# Mutating a minibinder against a DUF1330 protein

The target is the DUF1330 domain-containing protein of Sulfitobacter litoralis.

Target sequence: MTEQTGLTFITTLSDLRGSDRDQPQRASRCVGYFKNKDEAVRAVEKNDGDIYEAGTYPLCVLETMDEGIYPVALSVEWFAWDKITLGYQSIADAPEDLQSVIGFSIG

Starting binder sequence: SNLSDYLSPEDQAESERAIRARLEEDPDIAANELMLEMRAALEENGFEFADEVLAFLQRAYRRIRREVRRAQ

The two are predicted to dock like this:
Amino acid sequence: MTEQTGLTFITTLSDLRGSDRDQPQRASRCVGYFKNKDEAVRAVEKNDGDIYEAGTYPLCVLETMDEGIYPVALSVEWFAWDKITLGYQSIADAPEDLQSVIGFSIG
Amino acid sequence: SNLSDYLSPEDQAESERAIRARLEEDPDIAANELMLEMRAALEENGFEFADEVLAFLQRAYRRIRREVRRAQ
Repeated sequence: MTEQTGLTFITTLSDLRGSDRDQPQRASRCVGYFKNKDEAVRAVEKNDGDIYEAGTYPLCVLETMDEGIYPVALSVEWFAWDKITLGYQSIADAPEDLQSVIGFSIG
Repeated sequence: SNLSDYLSPEDQAESERAIRARLEEDPDIAANELMLEMRAALEENGFEFADEVLAFLQRAYRRIRREVRRAQ
């Protein structure tokens, strides 16, 4: 039996925006993926390539997924911008408004 | 706030030159490590490291990193 590790996708998210709109929203972008989850975590912690985009995306989520249509994430890990390290750091839970959302990179 | 309230055009240009020199020396330097080095240097010379300064340095980093990679 062969165990599969999937791909780990990295998606950055803005703060809620919409003081000028009826419903505030977050902008999001999937910025890439890694075959190795630990490499994805390191890239996020280093702000590799400035995926923070100079203050645009204070949140980041890593989703490890197998192949398929609407795959269920094998793991989900949240990160927030940290002013001390000038990179992202792991946080325990999704922001409250996102706790019911189950797909960021796919679906 | 205005970036010029924290860094003069001359200091902005010097910061860009420092970022370029560092990336030419070590193209694989982690982005957060470079920003921490810049913060330390600016604060040592009496500059406030405001959010506007960080944003400027990060935008410069993205542009200059691309330029350095293309040249190599």

All structures and binding effects described here are computed, not measured.

## Arg62Ile

The binder's Arg62Ile mutation severely compromises predicted affinity relative to the starting design, our reference. Arg62 lies in helix 3, against the target's acidic Asp50 and Glu53. Isoleucine touches target Gly49 and Asp50 but misses Glu53, and binder Asp51 loses its salt bridge to target Lys83. A short, branched hydrocarbon seems ill suited to this charged loop.

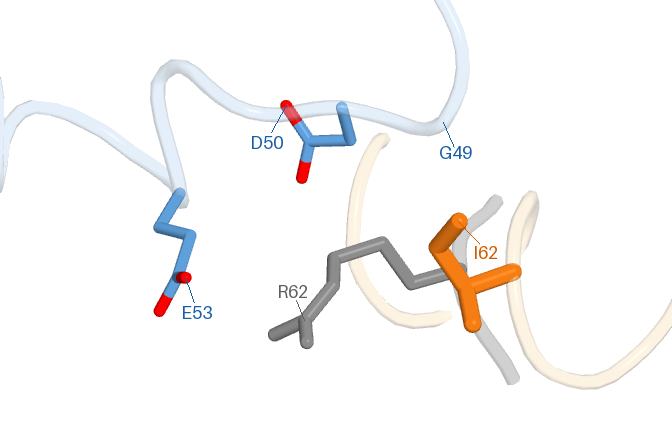
Arg62Ile beside target Gly49, Asp50 and Glu53, with the old side chain gray, the new one orange and target residues blue. The close-ups each come from a single predicted structure, whose polar contacts are dashed; some don't hold up in repeat predictions, and the text doesn't count them.

## Arg62Glu

Relative to the reference, Arg62Glu is predicted to bind worse. Glutamate trades arginine's packing for a negative charge close to target Asp50, making repulsion a likely cause. The penalty is smaller than isoleucine's, however, so charge cannot be the whole story.

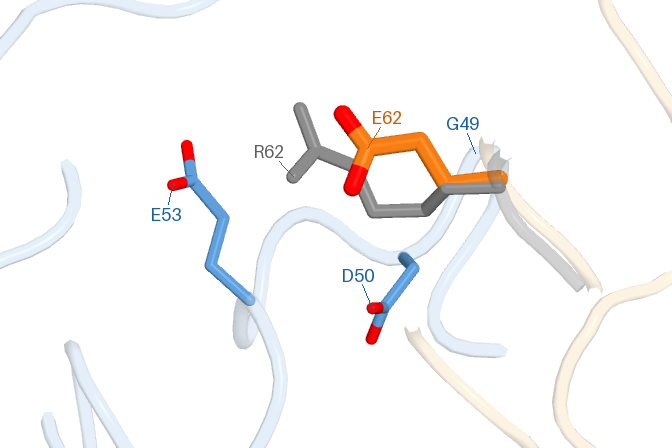
Arg62Glu beside target Gly49, Asp50 and Glu53.

## Leu36Ile

If we introduce Leu36Ile, we can expect looser binding. From helix 2, leucine rests on target Thr85 and Leu86, whereas isoleucine reaches only Leu86. The two are isomers, which suggests that shape matters here as well as hydrophobicity.

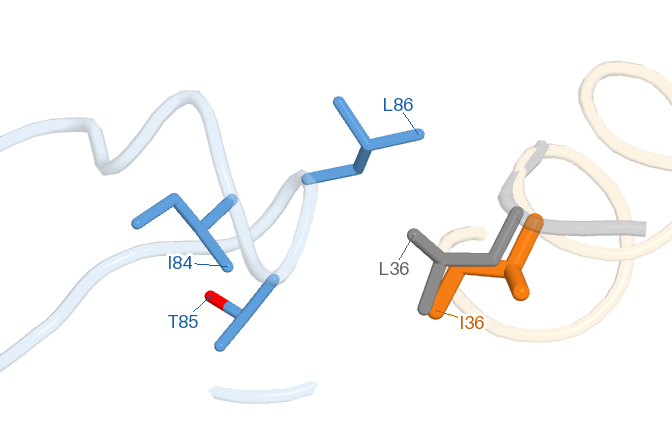
Leu36Ile beside target Ile84, Thr85 and Leu86.

## Ala31Leu

With Ala31Leu in place, predicted binding falls sharply. This helix 2 alanine only grazes target Lys46 and Asn47, and the mutant cannot be placed reliably on the target. The gap may be too narrow or too polar for leucine.

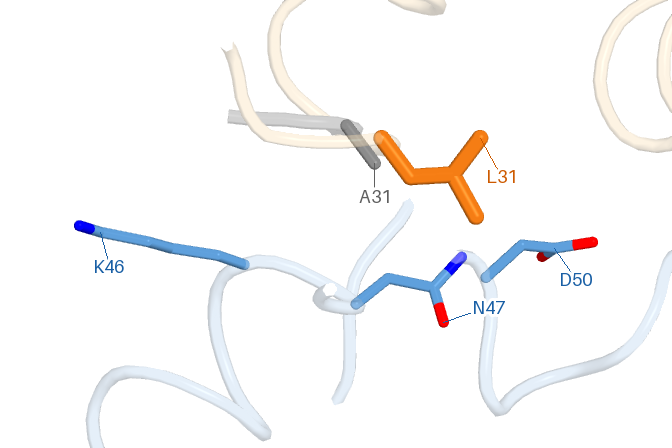
Ala31Leu, overlaid on the reference pose, beside target Lys46, Asn47 and Asp50.

## Met35Val and Leu36Asn

Benchmarked against the reference, the Met35Val/Leu36Asn mutant ranks far lower for predicted binding. Both original helix 2 residues cover target Leu86, and no dependable complex emerges without them. Shortening one and making the other polar plausibly strips this nonpolar cover, though their effects cannot be separated.

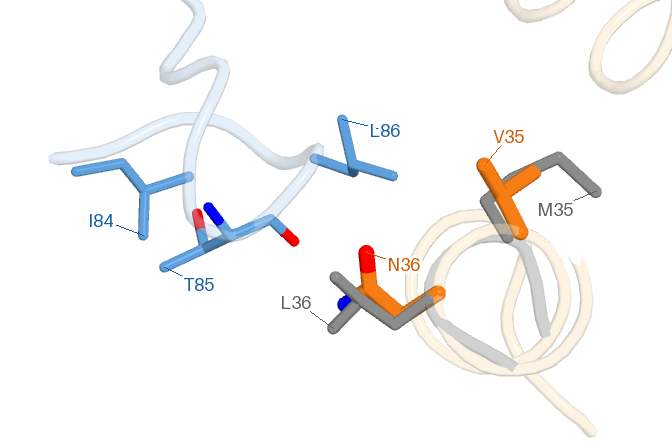
Met35Val and Leu36Asn, overlaid on the reference pose, beside target Ile84, Thr85 and Leu86.

## Arg39Val

The Arg39Val mutation greatly weakens modelled affinity. Arg39 extends from helix 2 to hydrogen-bond with the backbone of target Lys83 and Ile84. Valine has neither the reach nor the side-chain donors to do so, which may explain why its binding mode is uncertain.

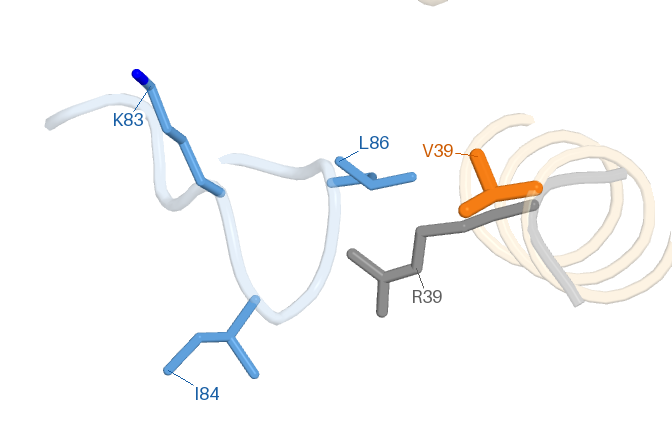
Arg39Val, overlaid on the reference pose, beside target Lys83, Ile84 and Leu86.

## Asn32Trp and Arg62His

Relative to the reference, Asn32Trp with Arg62His is expected to bind far worse. Asn32, in helix 2, nestles against target Lys46 and Leu86 and hydrogen-bonds to the backbone of Lys46 and Thr85. Tryptophan may crowd this site, while histidine lacks arginine's length and dependable charge. With no trustworthy pose, either could be responsible.

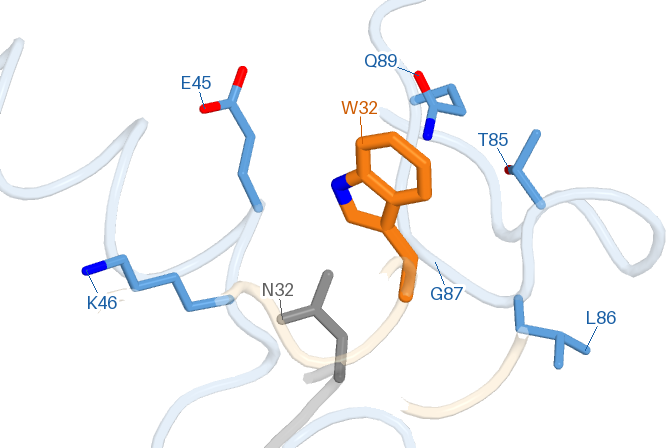
Asn32Trp beside target Lys46, Thr85, Leu86 and their neighbors.

## Arg39Met and Gln58Phe

If we introduce Arg39Met and Gln58Phe, the prediction is much looser binding. Methionine cannot donate Arg39's hydrogen bonds, and a rigid ring replaces the helix 3 glutamine that lies on target Asp50, Tyr52 and Ala54. The mutant's placement is unresolved, and neither mutation can be singled out.

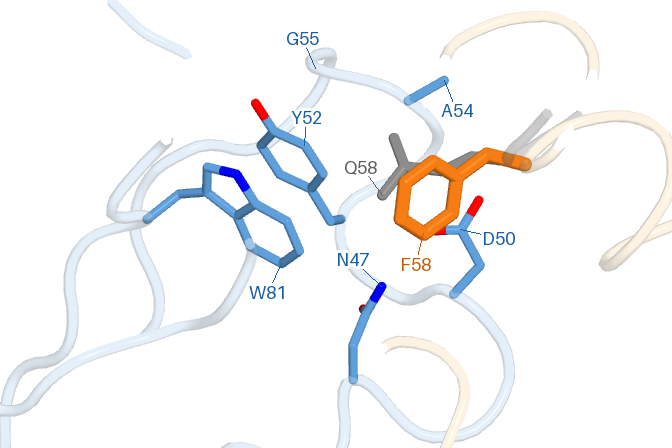
Gln58Phe beside target Asp50, Tyr52, Ala54 and their neighbors.

## Asn32Leu and Leu36Phe

With Asn32Leu and Leu36Phe in place, computed binding drops steeply. Both original residues touch target Leu86, but added hydrophobic bulk yields no convincing complex. The loss of asparagine's polar group, crowding by phenylalanine, or both may be at fault.

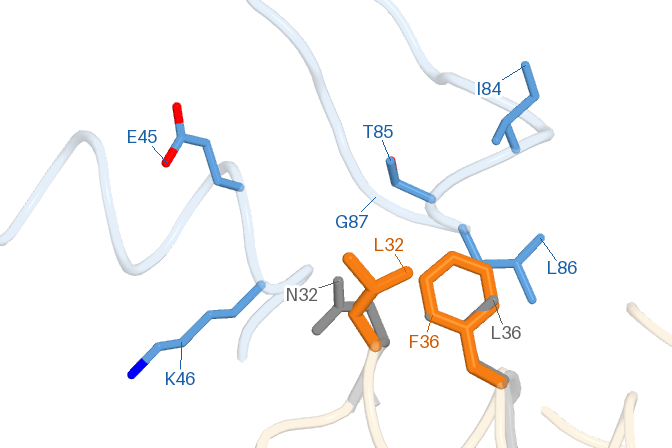
Asn32Leu and Leu36Phe, overlaid on the reference pose, beside target Lys46, Thr85, Leu86 and their neighbors.

## Asp51Ser and Arg62Lys

Against the reference, the Asp51Ser/Arg62Lys mutant ranks far lower for predicted binding. Serine removes the helix 3 charge that pairs with target Lys83, while lysine keeps arginine's charge but lacks its broad guanidinium group. The docking is uncertain, and the loss cannot be assigned to the salt bridge alone.

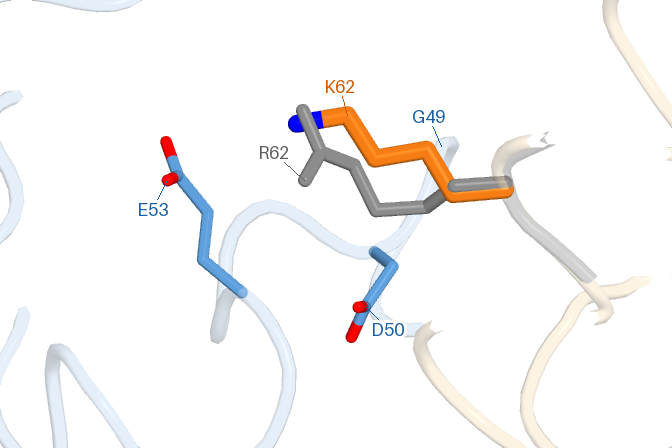
Arg62Lys, overlaid on the reference pose, beside target Gly49, Asp50 and Glu53.

## Leu54Phe and Gln58Phe

The Leu54Phe and Gln58Phe mutations badly compromise predicted affinity. Leu54 meets target Leu86, one turn of helix 3 from Gln58. Two rings may overfill this face, although no reliable structure is available to show it.

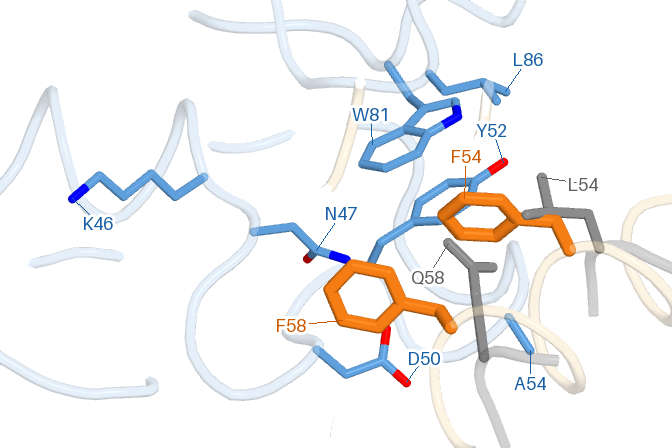
Leu54Phe and Gln58Phe beside target Asp50, Tyr52, Ala54, Trp81, Leu86 and their neighbors.

## Gln58Glu and Arg62Lys

Relative to the reference, Gln58Glu with Arg62Lys is predicted to bind much worse. Glutamate puts a negative charge where glutamine touches target Asp50, and the mutant finds no credible pose. Repulsion is plausible, but Arg62Lys is shared with another poorly ranked pair and may contribute.

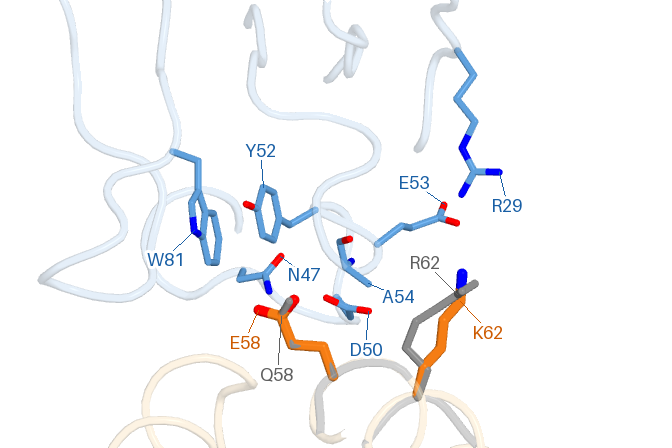
Gln58Glu and Arg62Lys beside target Asp50, Tyr52, Glu53, Ala54 and their neighbors.

## Asp28Asn and Asn32Ser

If we introduce Asp28Asn and Asn32Ser, we can expect tighter binding. Loop position 28 makes no lasting target contact in either form. Ser32 keeps the main-chain hydrogen bond to target Lys46 and adds another to that residue's backbone, while giving up target Thr85 and Leu86. Binder Ala31 now settles on target Asn47 and Asp50, and binder Arg65 on target Gly49, although Arg39 loses its hydrogen bonds.

The smaller serine may let helix 2 sit closer, but removing the charge at position 28 could also help. Both mutations are carried into the new reference.

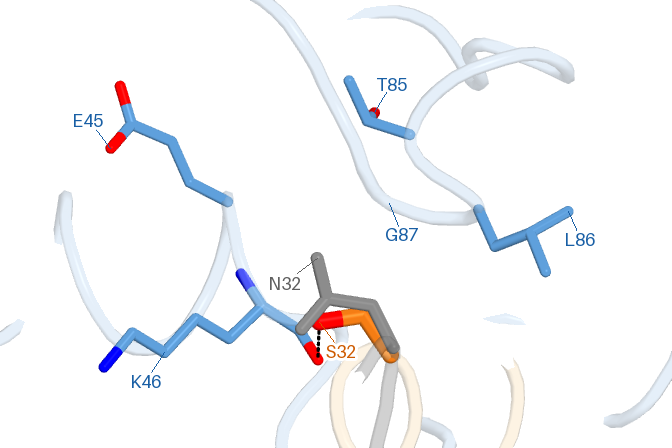
Asn32Ser beside target Lys46, Thr85, Leu86 and their neighbors.

## Ala31His and Gln58Trp

With Ala31His and Gln58Trp in place, predicted binding falls far below the new reference. Rings replace the alanine on target Asn47 and Asp50 and the glutamine on target Asp50, Tyr52 and Ala54, leaving no well-defined complex. Crowding at either site would fit the earlier results with larger residues.

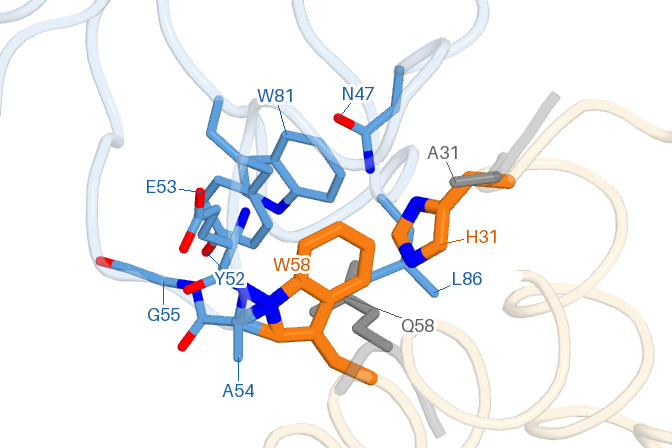
Ala31His and Gln58Trp beside target Asn47, Tyr52, Ala54, Trp81 and their neighbors.

## Gln58Leu

Benchmarked against the reference, the Gln58Leu mutant ranks higher for predicted binding. Leucine touches the same target residues as glutamine: Asp50, Tyr52 and Ala54. Elsewhere, binder Ser32 gains a hydrogen bond to the backbone of target Leu86, and Arg39 recovers its bonds to target Lys83 and Ile84.

Leucine probably suits the tyrosine ring and alanine methyl by offering a nonpolar surface without aromatic bulk. This mutant becomes the reference.

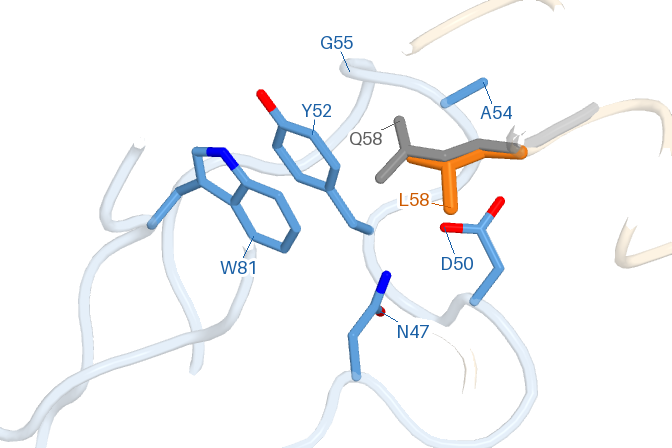
Gln58Leu beside target Asp50, Tyr52, Ala54 and their neighbors.

## Phe47Leu and Arg59Val

The Phe47Leu and Arg59Val mutations largely spare predicted affinity. Loop position 47 has no persistent target contact before or after, and position 59, in helix 3, only brushes target Ala54 either way. Both appear peripheral, though binder Leu54 slips off target Leu86. Neither mutation is kept.

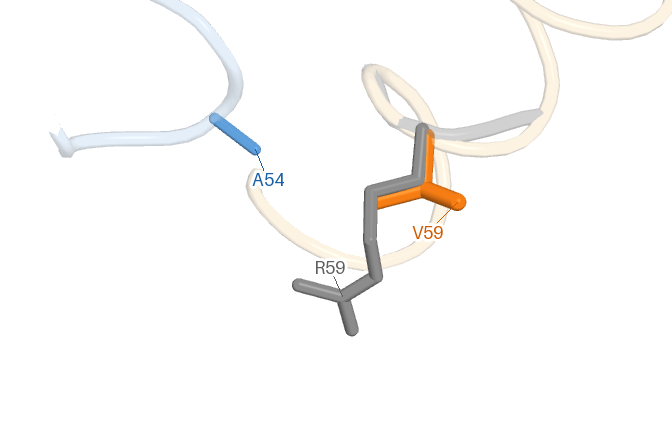
Arg59Val beside target Ala54.

## Phe49Leu

Relative to the reference, Phe49Leu is expected to bind about the same. This loop phenylalanine leans on target Leu86, which leucine scarcely reaches, while binder Ala30 gains contact with target Asp48. The ring appears dispensable, but the mutation offers no advantage and is not kept.

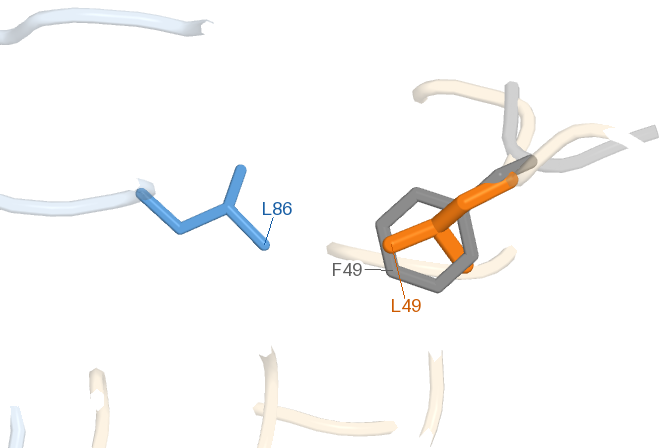
Phe49Leu beside target Leu86.

## What the target asks of a binder

The best design carries Asp28Asn, Asn32Ser and Gln58Leu, and is predicted to bind far better than the starting design.

Final binder sequence: SNLSDYLSPEDQAESERAIRARLEEDPNIAASELMLEMRAALEENGFEFADEVLAFLLRAYRRIRREVRRAQ

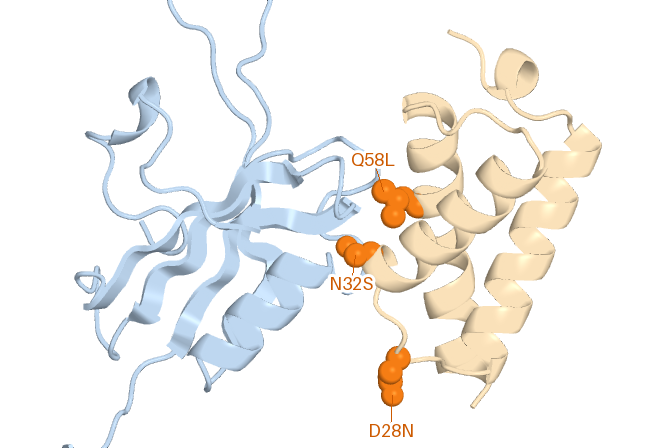
The final complex, with the target pale blue, the binder pale orange and the side chains that differ from the start as orange spheres.

The predictions favor a binder that surrounds target Leu86 with nonpolar side chains, here Leu36, Phe49 and Leu54, with leucine preferred to isoleucine at 36. A second leucine site, binder position 58, covers target Tyr52 and Ala54. Near target Lys46 and Asn47, the predictions favor small residues: alanine at 31 and a hydrogen-bonding serine at 32, the latter tested only alongside Asn28.

Polar contacts complete the modelled interface. Binder Arg39 reaches the backbone of target Lys83 and Ile84, and binder Glu33, Asp51 and Arg62 form salt bridges with target Lys46, Lys83 and Asp50, respectively. Binder Tyr61 and Arg65 lie against target Gly49, but like Glu33 they remain untested.

The predictions disfavor replacing Arg39 or Arg62, enlarging Ala31, and placing acidic side chains beside target Asp50. Aromatic substitutions at 32, 36, 54 and 58 also look unpromising, though each was tried only in a pair. Positions 47, 49 and 59 appear more forgiving.